# Mutating a minibinder against a Pigmentibacter polyketide cyclase

The target is a polyketide cyclase from Pigmentibacter.

Target sequence: MAKKTRGRCIIVNIVTIGGVMWRYKYEKTYENIEKKTIWELWSDIENWKKWNPGIKDSKLNGSFSEGSTFTLITLEGREVNLKLIEVVKEHKFVDCTQLPGAKMYGIHEIIPEKNGVRLVTIIKIEGILTFLWKRIIGNKIVQKIPQQTENLVELAKKT

Starting binder sequence: NNFPNPGDMTLEEEMEFFRKFIKLAKRRLKEAIEDGDAKKAALYALLLKNGIKGYKMVKREYEAQ

This is the structural model for those sequences.
Amino acid sequence: MAKKTRGRCIIVNIVTIGGVMWRYKYEKTYENIEKKTIWELWSDIENWKKWNPGIKDSKLNGSFSEGSTFTLITLEGREVNLKLIEVVKEHKFVDCTQLPGAKMYGIHEIIPEKNGVRLVTIIKIEGILTFLWKRIIGNKIVQKIPQQTENLVELAKKT
Amino acid sequence: NNFPNPGDMTLEEEMEFFRKFIKLAKRRLKEAIEDGDAKKAALYALLLKNGIKGYKMVKREYEAQ
């Protein structure tokens, strides 16, 4: 049986010359999970609602590759349009969306471990209106990341 | 400028940020309407709505401590 470990959360607020940056990192190690299985679930954007309870619907435009766009519909009915700005198969992807006065990034990594993987999720907001979007969007998103990650891994174990 | 600075703003400082932001958003919305600039008016209306929402969130936390 895989041994449960505690996740680690790191929050950083940085003021830069071009604006403000806010960053949240969650990571946790899971035993007996293959990176390929996690990658298949991440790349299958149209089925994210199976493990991400905040998503009502999702659509990928084209392939899961750098430059492609995708749309999420949240449970609240909000439409979010995102672009994949970095994709490294079975290792990492980065999505980005534009908000008024800020950009918001989702950074997702799989780091190999001796008998499993370490899953890393980073949410980053940068721009002059970072604190607005942290309060409105960011805090809600990061509250859900630990459970969202557990749901993803539970689904991975069933496949 | 990589410092301080993260903002360990107190709740009072966050409320003041939102008061100033709301005031600015109201002014910019009024100007956009007077200029007949529908795109800017829509932008500042959205920002005003979210600024008010952010203020209420911070105020609720402040009153709970």

All the structures and binding outcomes below are computed predictions, and none has been measured.

## M9W

The binder's M9 sits in a loop and rests against the target's F131. The modeled complex suggests that M9W leaves binding about the same as in the starting design, which remains the running best. W9 still meets F131, and the binder shifts so that its M57 lies against the target's R135. The larger ring seems to be tolerated without adding much.

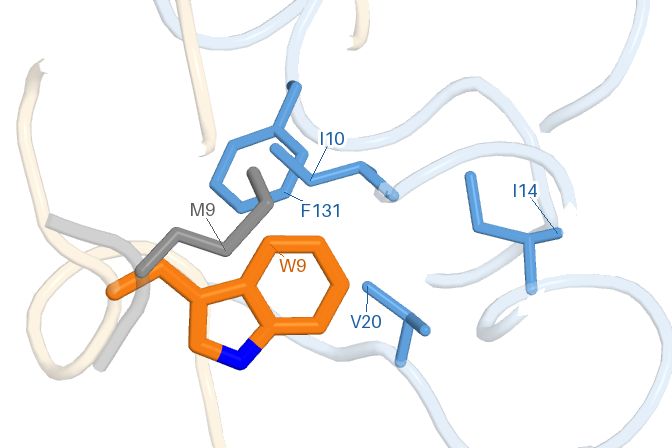
M9W near target I10, I14, V20 and F131, with the old side chain in gray, the new one in orange and target residues in blue. Only one of the repeated predictions is pictured each time, with dashes for its possible hydrogen bonds; the text follows the consensus of the predictions, so the two can differ.

## E14D

E14, in the binder's first helix, forms a salt bridge with the target's R135. Under E14D, predicted affinity goes down, and the candidate has no reliable docked position. Aspartate keeps the charge but is one methylene shorter, so it may not reach the arginine.

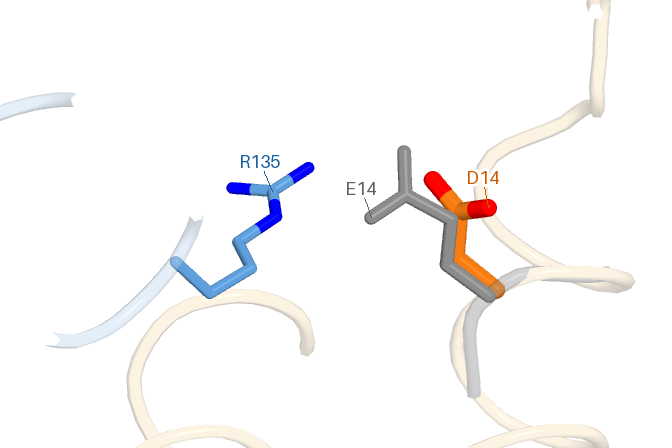
E14D beside target R135.

## K53Y

K53, in the binder's second helix, lies against the target's I136, close to the like charge of K140. Probably, K53Y leaves the binder holding the target less tightly, as the model predicts. No convincing complex emerges. Tyrosine removes the charge repulsion, but its rigid ring may fit against I136 less well than a flexible lysine.

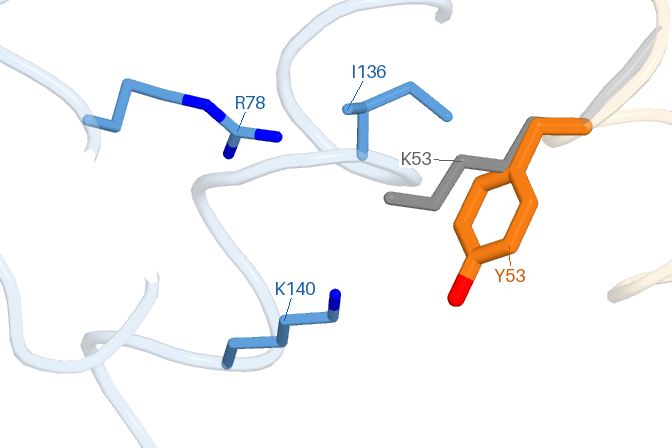
K53Y among target R78, I136 and K140.

## F21Y/L47F

The binder's F21, in the first helix, touches target L129 and L132, while its L47, in the second, touches P100 and L129. With F21Y/L47F, the candidate is predicted to be a poorer binder than the running best, and its placement is uncertain. A hydroxyl could be unwelcome on this nonpolar patch, or a new ring could crowd it, but the pair cannot tell us which.

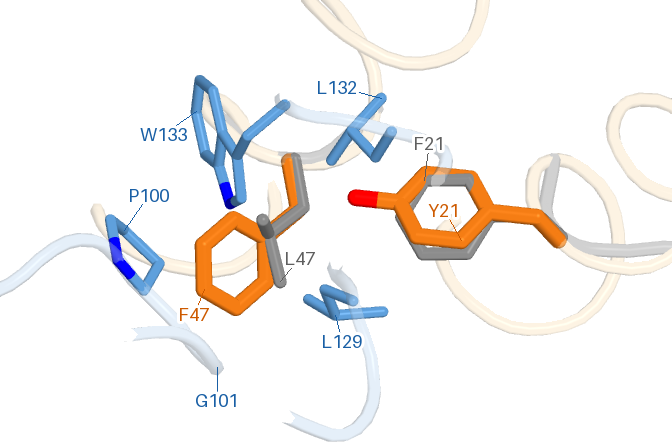
F21Y/L47F near target P100, L129, L132 and W133.

## N50F/K53E

On the second helix, the binder's N50 contacts target W133 and I136, and its K53 lies on I136 near K140. The modeled complex suggests that N50F/K53E loosens binding, with no dependable pose to inspect. A glutamate near K140 looks attractive on paper, but any gain may be outweighed by the bulk of F50 or the loss of lysine's packing.

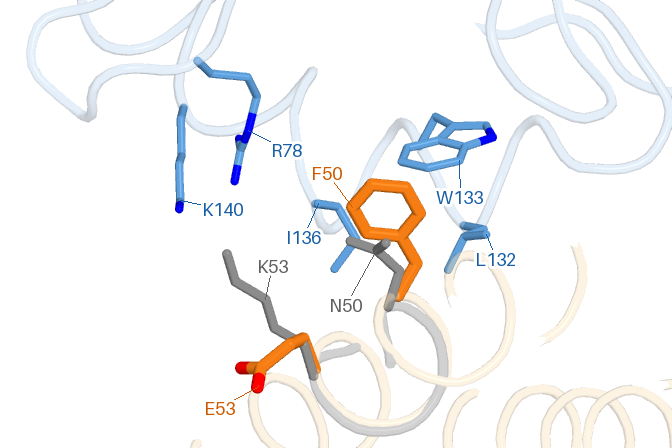
N50F/K53E near target L132, W133, I136 and K140.

## E14P

This mutation returns to the binder's E14, the salt-bridge partner of target R135. Under E14P, computed affinity falls, and the model cannot place the binder with confidence. Proline has no charge to offer the arginine and may also distort the first helix.

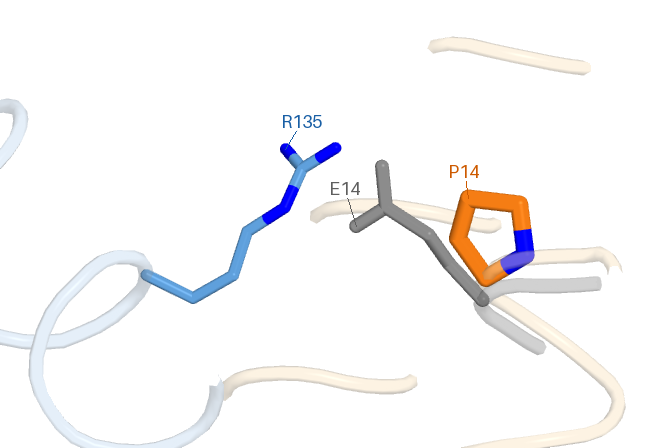
E14P beside target R135.

## N1W/G7Y

Both positions lie in the binder's opening loop, where N1 has no lasting contact with the target and G7 only grazes its N13. N1W/G7Y is expected to leave the binder gripping less tightly, and no clear binding arrangement appears. Glycine allows backbone shapes that tyrosine disfavors, which could matter in a loop, although the effect of W1 cannot be separated out.

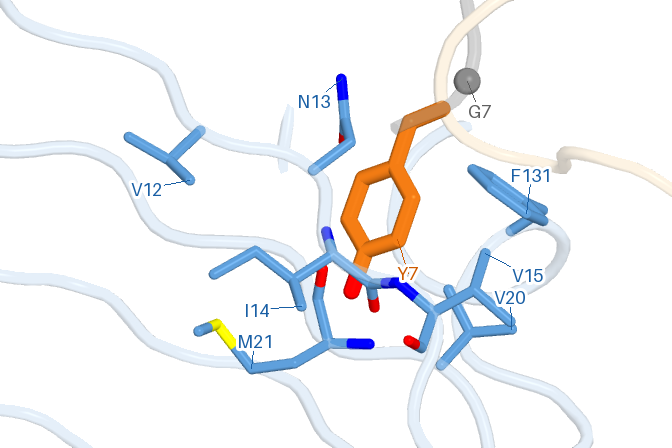
G7Y near target V12, N13, V15 and V20.

## L11N

The binder's L11, in the first helix, just brushes target R135. L11N gives a likely poorer binder in the prediction, without a trustworthy pose. So light a contact hardly explains the loss. Asparagine is polar and a weak helix former, so the cost may lie in the binder's own structure.

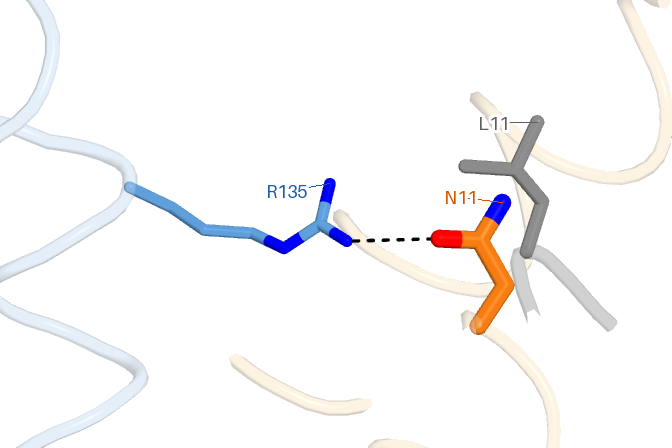
L11N near target R135.

## F18H

F18, in the binder's first helix, presses against target L132 and R135. The model suggests that F18H loosens binding greatly, and it finds no credible complex. Histidine is smaller and more polar than phenylalanine, and probably covers the leucine and the arginine's hydrocarbon stem poorly. None of the mutations so far is carried forward.

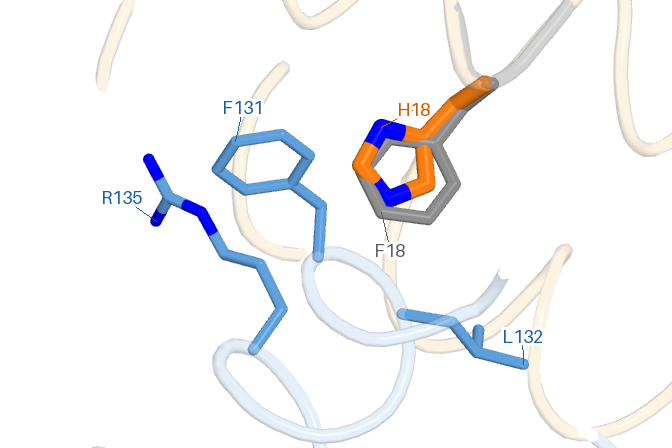
F18H against target F131, L132 and R135.

## M57E

M57, in the binder's second helix, makes only glancing contact with target R135, I136 and K140. Under M57E, predicted affinity goes up, and this candidate becomes the running best. The binder repositions, and E57 forms a salt bridge with K140. The gain plausibly comes from replacing an underused nonpolar side chain with an acid that complements this positive patch.

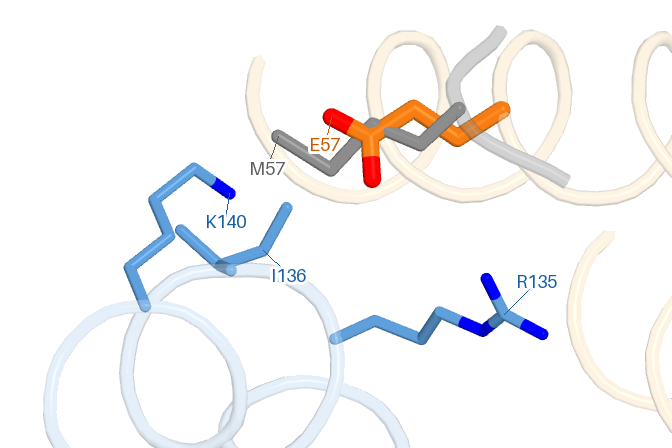
M57E among target R135, I136 and K140.

## P4V/D35N

Neither P4, in the binder's opening loop, nor D35, in its first helix, keeps steady contact with the target. P4V/D35N is predicted to leave the binder holding on more tightly, and both mutations join M57E in the running best.

The pose moves, bringing V4 against the target's V20 and the binder's P6 against the target's W22, while N35 stays off the interface. The new nonpolar packing is a reasonable explanation, but neither mutation is tested alone, so neither can take the credit.

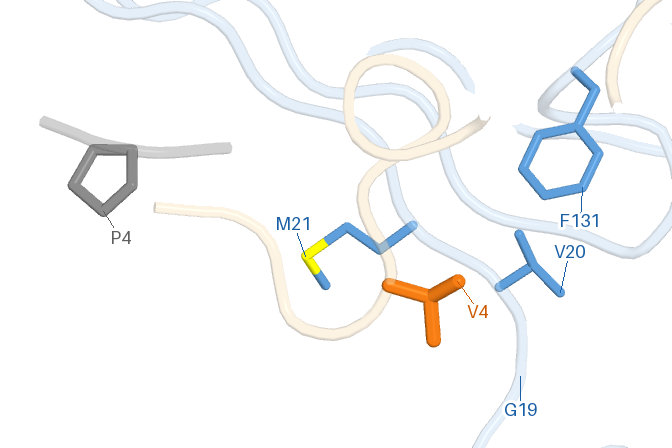
P4V near target G19, V20, M21 and F131.

## E61S

E61, late in the binder's second helix, also forms a salt bridge with target R135. With E61S, the modeled candidate is a poorer binder than the running best. S61 scarcely reaches R135, and as the binder shifts, its P6 leaves the target's W22. A short, neutral side chain apparently cannot replace the ion pair.

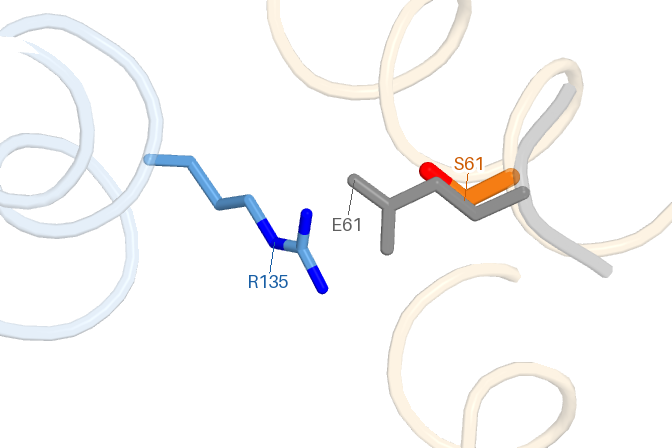
E61S beside target R135.

## E14D with M57E and P4V/D35N in place

The binder's E14 still pairs with target R135 in the running best. The model suggests that E14D loosens binding sharply here, again leaving no reliable pose. The mutations gained in between do not rescue the shorter acid, which supports the idea that this position needs reach as well as charge.

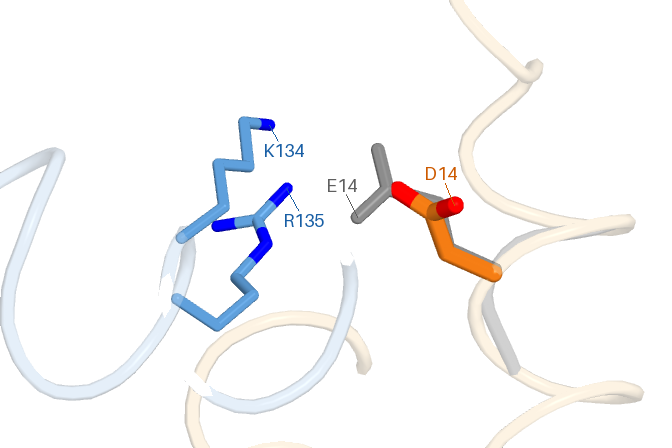
E14D near target K134 and R135.

## F17R

F17, in the binder's first helix, lies against target F131. Under F17R, predicted affinity rises greatly, and the mutation is added to the running best. R17 keeps the contact with F131. In the adjusted pose, the binder's F21 also reaches F131, while its M9 leaves that ring and its P6 leaves W22.

Arginine can lay its long stem or its flat, charged tip against an aromatic ring while remaining comfortable in water. That may help, as may the new seating of F21, but the contacts alone do not account for so large a gain.

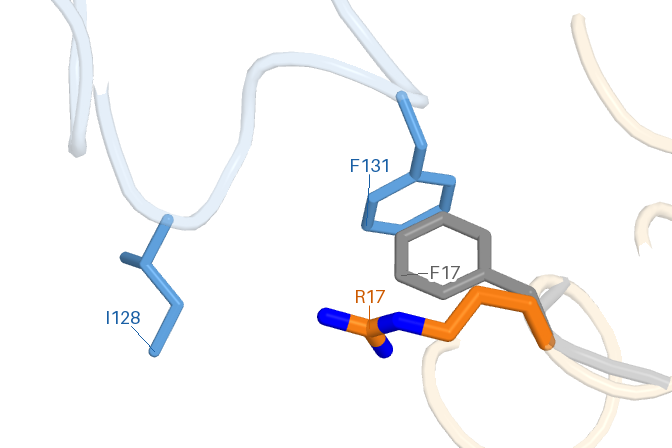
F17R beside target I128 and F131.

## L11F

The binder's L11 still only skims target R135. L11F is expected to leave the binder holding about as tightly as before, and it is not kept. F11 makes the same marginal contact. Taken with L11N, this suggests that the position prefers a nonpolar residue but gains nothing from extra size.

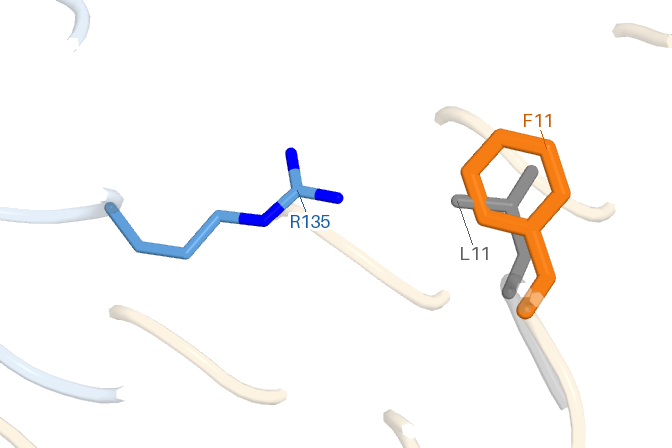
L11F near target R135.

## N2A/E61K

In the running best, the binder's loop residue N2 rests on target I10, and its E61 pairs with R135. N2A/E61K yields a far poorer predicted binder. A2 loses hold of I10, and K61 puts a positive charge next to R135. The binder's L47 also comes off target L129, and a new hydrogen bond from E57 to target N139 does not compensate. Charge reversal is a likely contributor, given E61S, though N2A may share the blame.

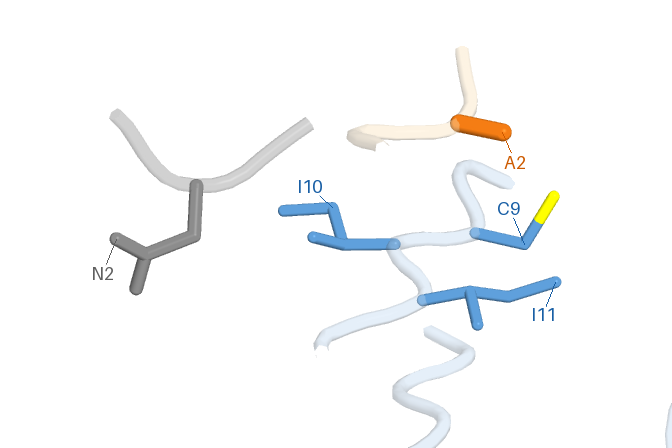
N2A near target C9, I10 and I11.

## F18L/V58L

The binder's F18 now spans target F131, L132 and R135, and its V58, in the second helix, sits against R135. The modeled complex suggests that F18L/V58L weakens binding severely. L18 retains only F131 and L58 hardly meets R135, although the binder's N50 picks up L132. Both mutations give up packing, so the loss cannot be assigned to one, but it agrees with F18H in pointing to a need for phenylalanine's broad, nonpolar face.

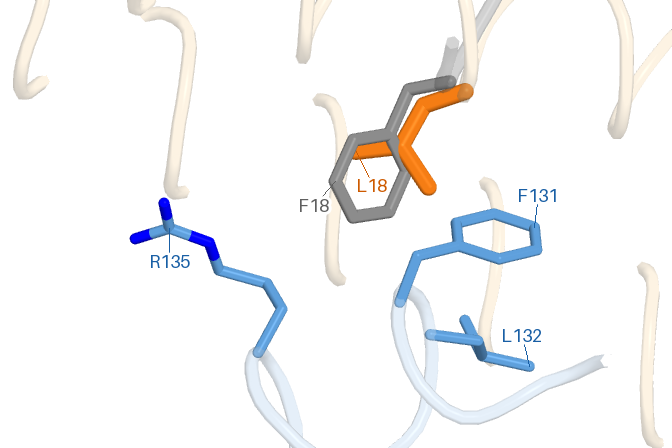
F18L against target F131, L132 and R135.

## F21Y

The binder's F21 contacts target L129, F131 and L132. Under F21Y, this time made alone, computed affinity drops, and the running best stands. Y21 touches the same residues from a shifted pose, so lost contacts are not the explanation. The hydroxyl may be costly to bury among nonpolar side chains, which would also fit the F21Y/L47F result.

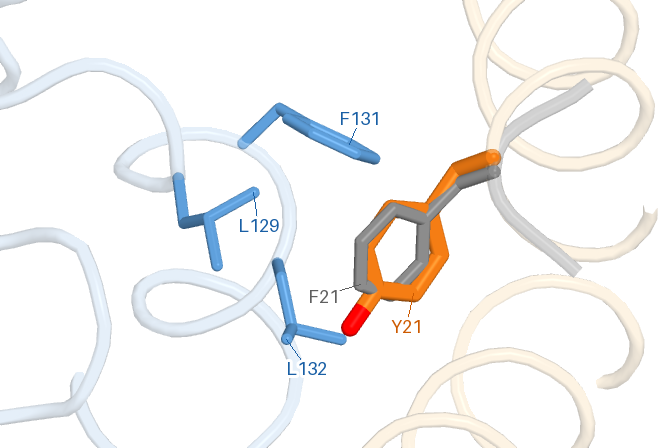
F21Y among target L129, F131 and L132.

## The final design and what the target favors

The best design overall carries P4V/F17R/D35N/M57E. It is predicted to bind far better than the starting design, and its interface is modeled with confidence.

Final binder sequence: NNFVNPGDMTLEEEMERFRKFIKLAKRRLKEAIENGDAKKAALYALLLKNGIKGYKEVKREYEAQ

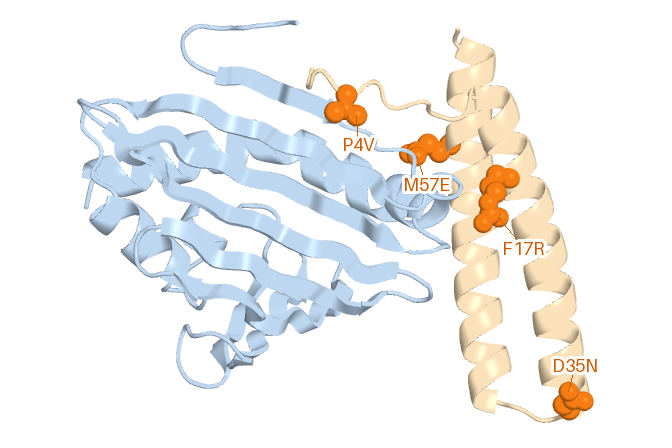
The final complex, with the target in pale blue, the binder in pale orange and side chains that differ from the start as orange spheres.

The predictions favor nonpolar cover for the target's L129, F131 and L132, supplied by phenylalanines at binder positions 18 and 21. Beside them, arginine does much better than phenylalanine against F131 at position 17. The binder's L43 and L47 cover target P100, its N50 meets W133 and I136, and its K53 lies on I136. In the opening loop, binder N2 and D8 touch target I10 and N13. These supporting positions are less thoroughly tested.

The predictions also favor long acidic side chains around the target's R135 and K140. Binder E14, E57 and E61 all form salt bridges with R135, E57 also pairs with K140, and V58 adds packing against R135.

The changes to avoid, on this computed evidence, are shortening or removing the acid at binder position 14, neutralizing or reversing the charge at 61, and making 11, 18 or 21 more polar. Added bulk brings no predicted benefit at 9 or 11, and every candidate with a new aromatic ring on the second helix fares worse.